Mutating a minibinder against the ribonuclease P protein component

The starting design is a helical minibinder of 65 residues that lies across a largely basic face of its target, the ribonuclease P protein component from Gammaproteobacteria. All structures and binding effects described here come from computation, not measurement.

Target sequence: MTASNPSQALLRRTAGFPRLKRLTKAKDFGRVFANPTRSSDRYFTALSHPNTGNTARLGLTVSRRIARNAVDRNRLKRLVREVFRCQQDLPLLDFVVLANKAAPAAENRVLRDSLQRHFDILVARMD

Starting design: QSLVEILEQMSDEDLLKLAYLLYEARRNGFGFSPKIIRIVERFFRENYGGDIESLDSFFKIFRRQ

Co-folded model of the target and the binder:
Amino acid sequence: MTASNPSQALLRRTAGFPRLKRLTKAKDFGRVFANPTRSSDRYFTALSHPNTGNTARLGLTVSRRIARNAVDRNRLKRLVREVFRCQQDLPLLDFVVLANKAAPAAENRVLRDSLQRHFDILVARMD
Amino acid sequence: QSLVEILEQMSDEDLLKLAYLLYEARRNGFGFSPKIIRIVERFFRENYGGDIESLDSFFKIFRRQ
């Protein structure tokens, strides 16, 4: 159970080595917005669209309209990245996640549950 | 009433769709009034700029006018 176990330490390091794949190009964001699969609640709106690359990718933004404080925006972005990074065997989808008004005031557990549900729904709706 | 007021009323999802549409229109050769470009660029920079996970490439087109 301890981090001193060499096999567990290696597994933790290799699990943390996969880089977060980010959507950065306007064209890639545009494809998602043109015809997305959508899942939304009071905390997040999540969009997805198939990609032609090698991995799932994540684009995210938290506007100053949702959270004026940079600490609050960074907390939400960190949670989205954490949940995305922990997904297993994601299909080749580009995801875009937007925070909604209720997200800044919500507890982390509630936010993580919301994000997990959205990823599950978007994966289940893939054709 | 004003363009800024209209933008303020839009959801983040719709604003980002608008940014993509403006990006595509400009790529396809449509010109926009310099005044409109400045208003839209300022609005997006104020609400979305500085975020490393943001849509920085969308906002770059607004600096070329």

The binder's helix 2 runs along the target helix spanning Ala26 to Ala34, with binder Leu16 and Lys17 against target Phe33. Binder Asp12 hydrogen-bonds to Ser63 and pairs with Arg65 in a target loop, which the end of binder helix 3 also meets. Binder Glu13, Asp51 and Glu53 form salt bridges with target Arg38, Lys77 and Arg81, respectively. Each candidate is made from, and compared with, the best design so far.

1. With M10R, R27Y, Y48H and D51S, the binder is predicted to bind much more weakly. Ser51 only grazes target Lys77, with which Asp51 formed a salt bridge. His48 still rests on target Ser63, Arg10 keeps the backbone hydrogen bond to target Arg65, and Tyr27 makes no lasting contact. The lost charge pair is a plausible cause, though it is not tested alone.

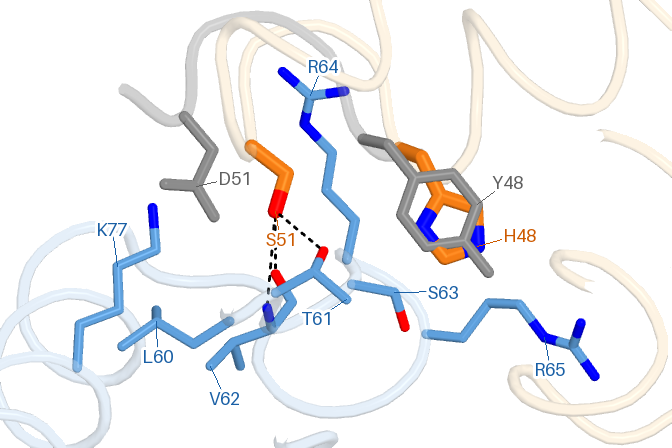
D51S and Y48H near target Ser63 and Lys77, with old side chains in gray, new ones in orange and target residues in blue. The close-ups each come from a single predicted structure, whose polar contacts are dashed; some don't hold up in repeat predictions, and the text doesn't count them.

2. The combination L7A, E8L, R27Q and N47Q gives weaker predicted binding. Leu8 and Gln47 preserve the backbone hydrogen bonds to target Arg65 and Arg64, respectively, while Ala7 and Gln27 lie at or beyond the edge of the interface. The contacts offer no clear explanation.

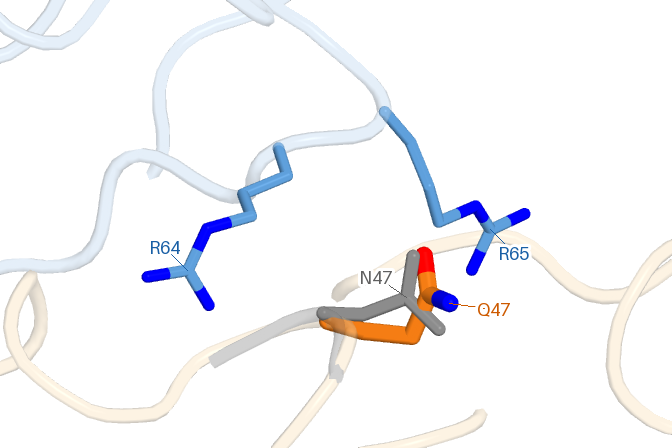
N47Q beside target Arg64 and Arg65.

3. Q1M, N47L, S54A and S57E together are computed to be favorable, and this candidate becomes the best design so far. Leu47 retains the backbone hydrogen bond to target Arg64 and now lies against Ser63 as well as Arg65. In helix 4, Ala54 meets target Phe29 and Glu57 hydrogen-bonds to the backbone of target Ala26, where both serines made only glancing contact. Met1 stays clear of the target. The added packing and hydrogen bond may outweigh the loss of backbone bonds from binder Glu46 and Gly49 to target Arg64.

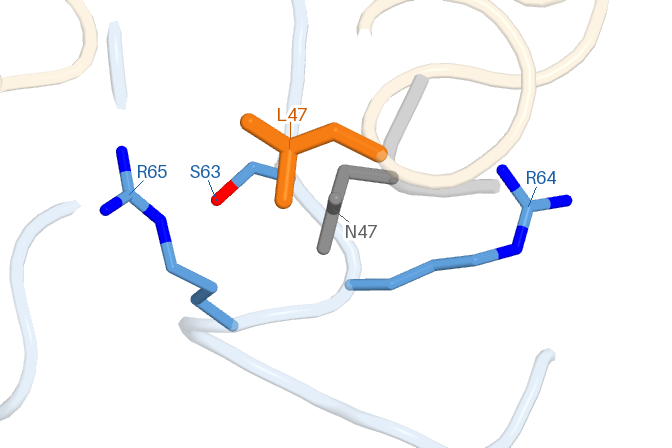
N47L with target Ser63, Arg64 and Arg65.

4. Predicted binding is far weaker with K17F and P34Q. No reliable binding arrangement emerges, so the new contacts are unknown. Lys17 lay against target Phe33, where a rigid ring may fit less well than a flexible chain. Pro34 had no stable target contact, but replacing it could alter the binder's helix 3.

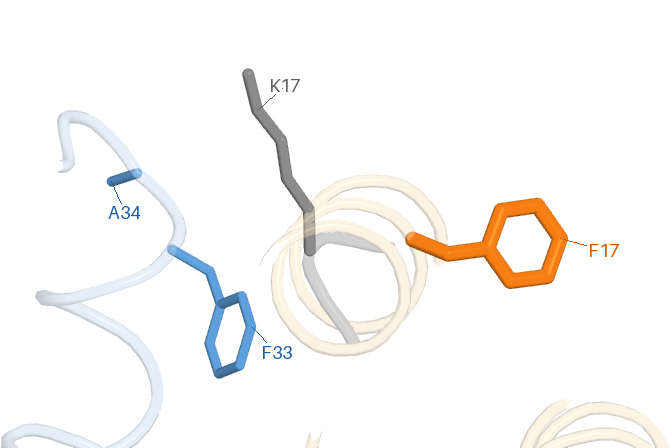
K17F near target Phe33 and Ala34, with the variant laid onto the earlier design's pose.

5. A candidate carrying R27Q, L47D, D51Q and I52W is predicted to bind much more weakly. Gln51 exchanges the salt bridge to target Lys77 for hydrogen bonds to Arg73 and the Val62 backbone. Asp47 loses the packing on target Ser63, and the bulkier Trp52 reaches target Phe33 instead of Thr61. Gln27 removes a positive charge near target Lys27, yet any benefit is hidden. Neutral hydrogen bonds may be a poor substitute for a charge pair at position 51.

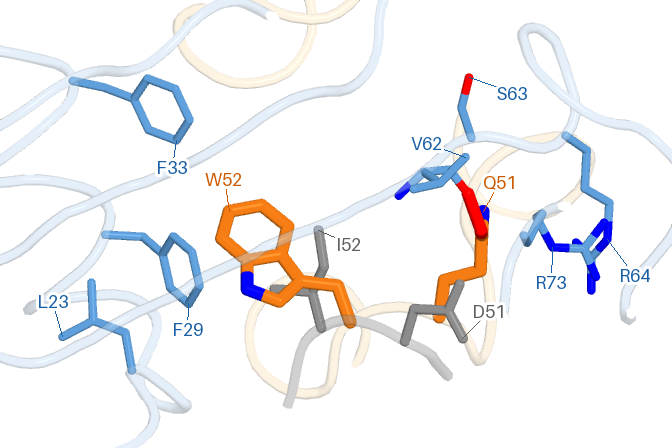
D51Q and I52W among target Phe29, Phe33, Val62 and Arg73.

6. The pair K17Q and Y48N is computed to be strongly unfavorable. Gln17 now only skims target Phe33. Asn48 gives up the packing of Tyr48 on target Thr61 and Ser63 and merely brushes Arg64. Both side chains offer less nonpolar surface than before, which probably loosens the fit.

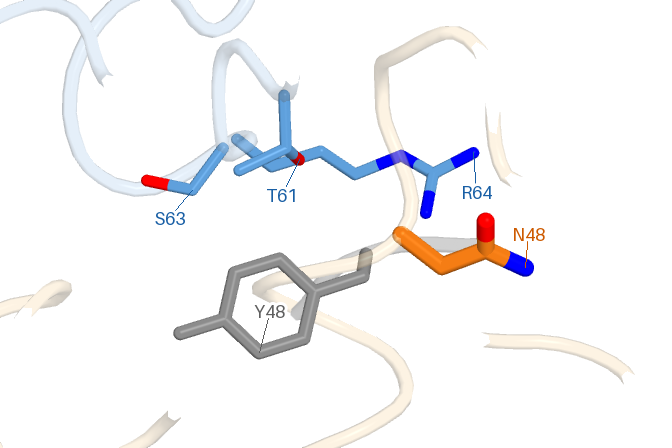
Y48N near target Thr61, Ser63 and Arg64.

7. Introducing Y20R, E24Q, E46K and L47I makes predicted binding weaker. Arg20 still lies along the target helix, touching Phe33 instead of Arg31, and Lys46 gains a backbone hydrogen bond to target Arg64. Ile47 loses target Ser63, and Gln24 loses a marginal contact with target Lys27. The binder also becomes considerably more positive, which is likely to suit this basic surface poorly.

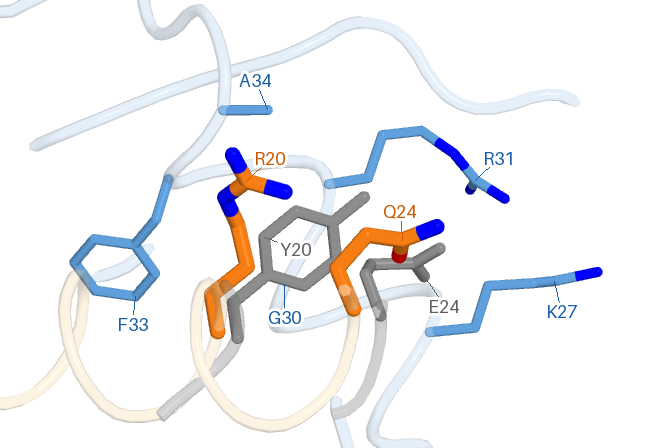
Y20R and E24Q along the target helix from Lys27 to Ala34.

8. With E8Q, S11A, L47M and D51N, predicted binding is much weaker. Gln8 and Ala11 meet target Arg65 as their predecessors did, while Met47 no longer rests on target Ser63. Asn51 hydrogen-bonds to target Lys77 and the Val62 backbone but cannot form a salt bridge. Because asparagine is close to aspartate in shape, this again suggests that the charge matters.

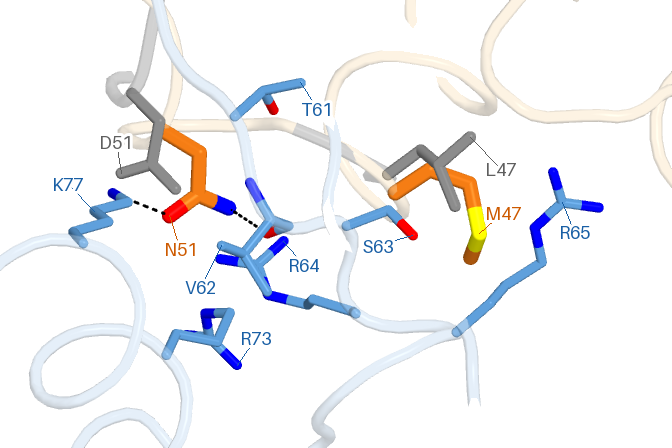
D51N and L47M near target Val62, Ser63, Arg65 and Lys77.

9. D12N, L15D, Y23M and A54Q are together computed to be highly unfavorable. The binder's placement on the target becomes uncertain, so only the former contacts can be read. Asn12 lacks the charge that paired Asp12 with target Arg65, and Asp15 puts a charge in place of a leucine that may support the fold. The other mutations replace side chains that lay on target Ala26, Lys27 and Phe29. Any of these could contribute.

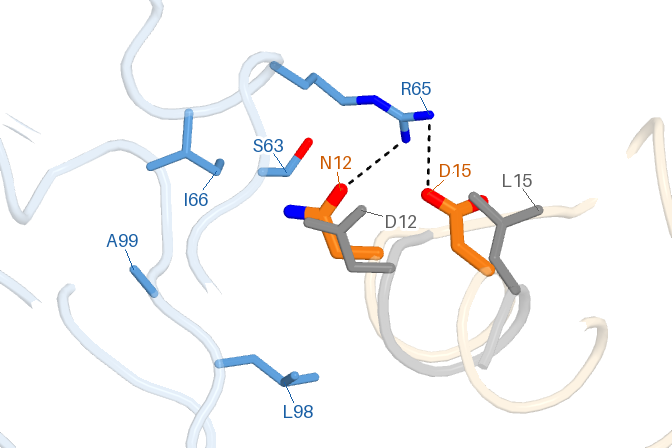
D12N and L15D near target Ser63, Arg65 and Leu98.

10. The binder is predicted to bind more weakly with L16F, Y20W, E57I and F58L. Phe16 keeps target Phe33 but trades Leu98 for Thr61, and Trp20 shifts from target Arg31 and Ala34 toward Lys27. Ile57 packs more widely but cannot make the side-chain hydrogen bond of Glu57 to target Ala26. Leu58 loses the hold of Phe58 on target Ala26 and Phe29. Extra nonpolar contact at one position appears not to make up for the losses at others.

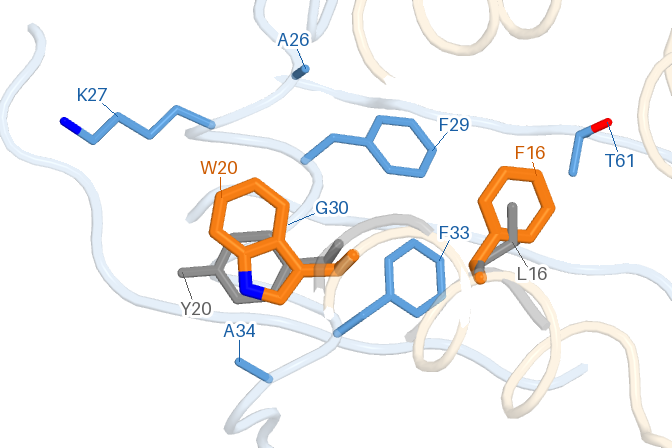
Y20W and L16F near target Lys27, Gly30, Phe33 and Thr61.

11. Predicted binding is far weaker for the candidate with S11Q, D12T, Y20S and E46D. Thr12 loses both the hydrogen bond to target Ser63 and the salt bridge to Arg65. Ser20 is too short to cover target Gly30 as the tyrosine ring did. Gln11 has no lasting contact, and Asp46 gains a backbone hydrogen bond to target Arg64. The losses at positions 12 and 20 are the likeliest causes.

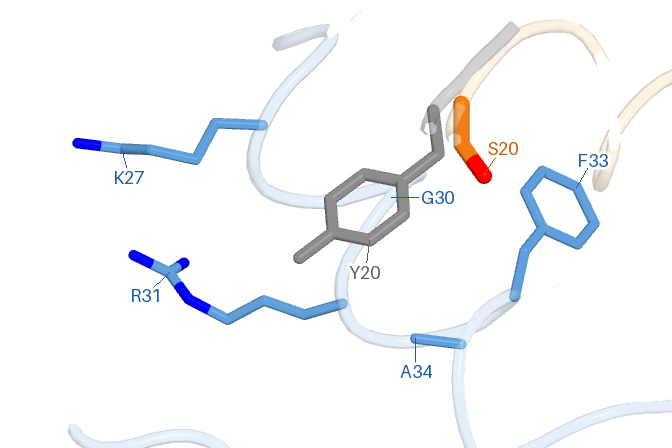
Y20S facing target Gly30, Arg31, Phe33 and Ala34.

12. E53Y with F58Y, both in helix 4, is computed to be unfavorable. In the best design so far Glu53 forms a salt bridge with target Arg22, and Tyr53 replaces it with a hydrogen bond and packing. Tyr58 stays on target Ala26 but leaves Phe29, perhaps because its hydroxyl is ill suited to that nonpolar patch.

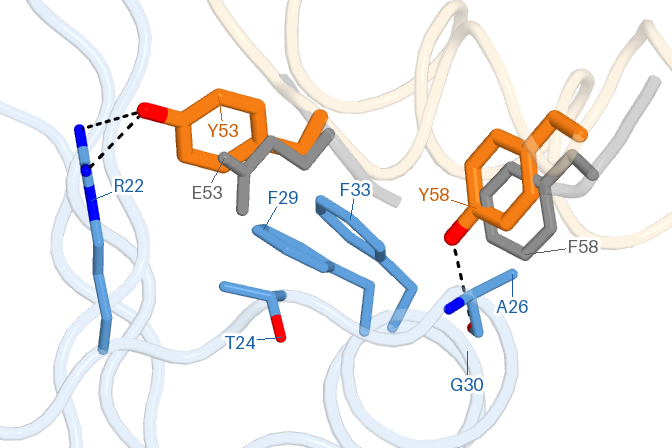
E53Y and F58Y near target Arg22, Thr24, Ala26 and Phe29.

13. Combining L15F, Y23F, A54Q and F58H gives weaker predicted binding. His58 gains hydrogen bonds to the backbone of target Thr24 and Ala26, and Gln54 moves onto Thr24, but both leave target Phe29. Phe23 keeps target Ala26 without Lys27, and Phe15 remains peripheral. Nonpolar side chains at 54 and 58 may serve this patch better, even though binder Tyr20 shifts onto Phe29.

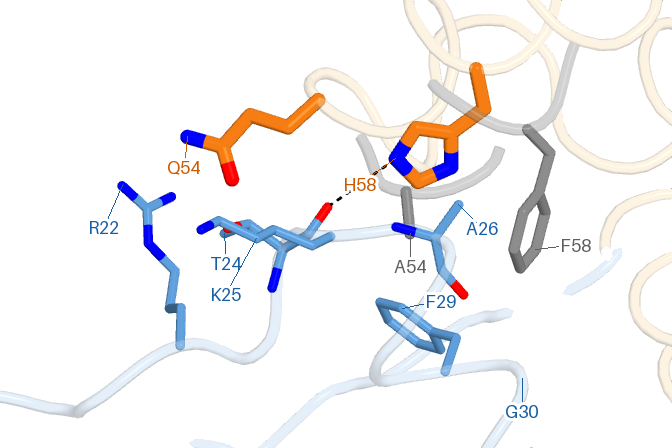
F58H and A54Q near target Thr24, Lys25, Ala26 and Phe29.

14. The candidate with Y20F, R45M, E46I and Y48Q is predicted to bind much more weakly. Phe20 settles among target Ala26, Phe29, Gly30 and Phe33. In helix 3, Met45 makes no stable contact and Ile46 rests on target Arg65. Gln48 loses target Thr61 and Ser63, and binder Leu47 loses its backbone bond to target Arg64. The weakened grip on this loop is the more likely cause, consistent with the earlier replacements of Tyr48.

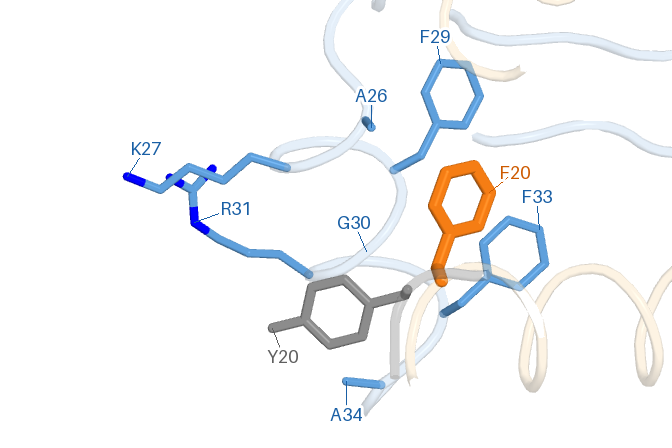
Y20F among target Ala26, Phe29, Gly30 and Phe33.

15. For L15F with R27A, predicted binding is much weaker. Leu15 only brushed target Arg65, Arg27 sat near the like charge of target Lys27, and neither replacement holds a target contact. Elsewhere some packing is lost and some backbone hydrogen bonds are gained. These contacts do not account for so large a change, and an effect on the binder's own helix packing is possible.

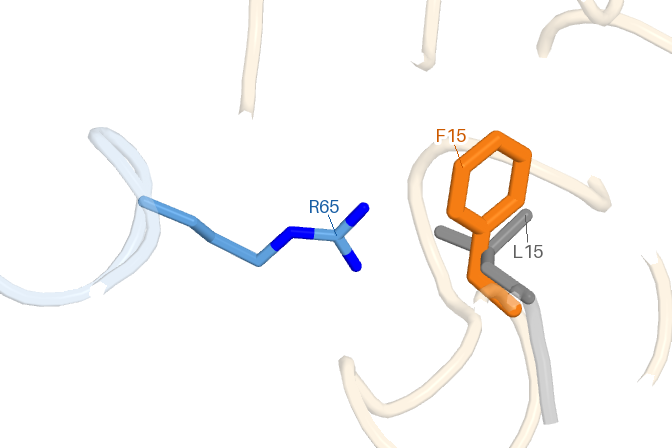
L15F near target Arg65.

16. With Y20F and D51E, the binder is predicted to bind more tightly, and both mutations are kept. The longer Glu51 retains the salt bridge to target Lys77 and also pairs with Arg64 and Arg73. Phe20 leaves target Arg31 and Ala34 for the nonpolar patch of Ala26, Phe29, Gly30 and Phe33. The backbones of binder Arg45, Glu46 and Gly49 gain hydrogen bonds to target Arg64. Both mutations look chemically suitable, but neither is isolated, and Y20F also appears in candidate 14.

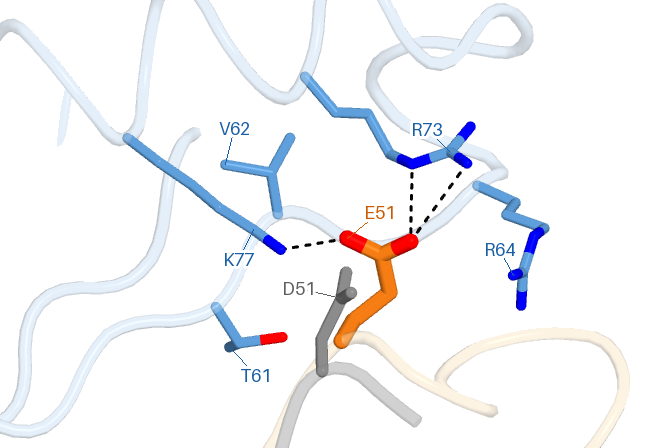
D51E among target Arg64, Arg73 and Lys77.

Candidate 16 is the best design overall. It carries Q1M, Y20F, N47L, D51E, S54A and S57E, has a confidently modelled interface, and is predicted to bind much more tightly than the starting design.

Final design: MSLVEILEQMSDEDLLKLAFLLYEARRNGFGFSPKIIRIVERFFRELYGGEIEALDEFFKIFRRQ

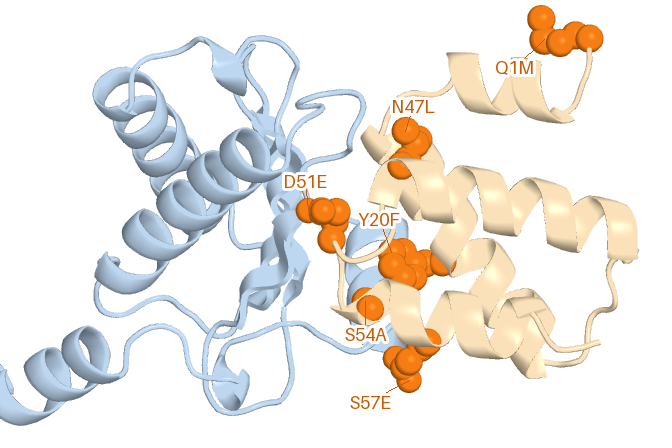
The final complex, with the target in pale blue, the binder in pale orange and the side chains that differ from the start as orange spheres.

The predictions favor a binder that brings acidic side chains to the target's basic residues, although the grouped mutations make each positional preference an inference. The best-supported case is position 51, where glutamate reaches target Arg64, Arg73 and Lys77, and every neutral replacement accompanies much weaker predicted binding. Binder Asp12, Glu13 and Glu53 likewise pair with target Arg65, Arg38 and Arg22, while Glu57 hydrogen-bonds to the target backbone at Ala26.

Against the target helix from Ala26 to Ala34, the predictions favor nonpolar packing from Leu16, Phe20, Ile52, Ala54 and Phe58, together with the long chain of Lys17. At the target loop from Ser63 to Arg65, they favor Leu47 and Tyr48 alongside backbone hydrogen bonds to Arg64. They argue against neutralizing the paired acids, adding net positive charge, shrinking positions 20 or 48, or making position 58 more polar. Binder Leu15 and Arg27 are also best left unchanged, since no candidate replacing either improves predicted binding, despite their slight contact with the target.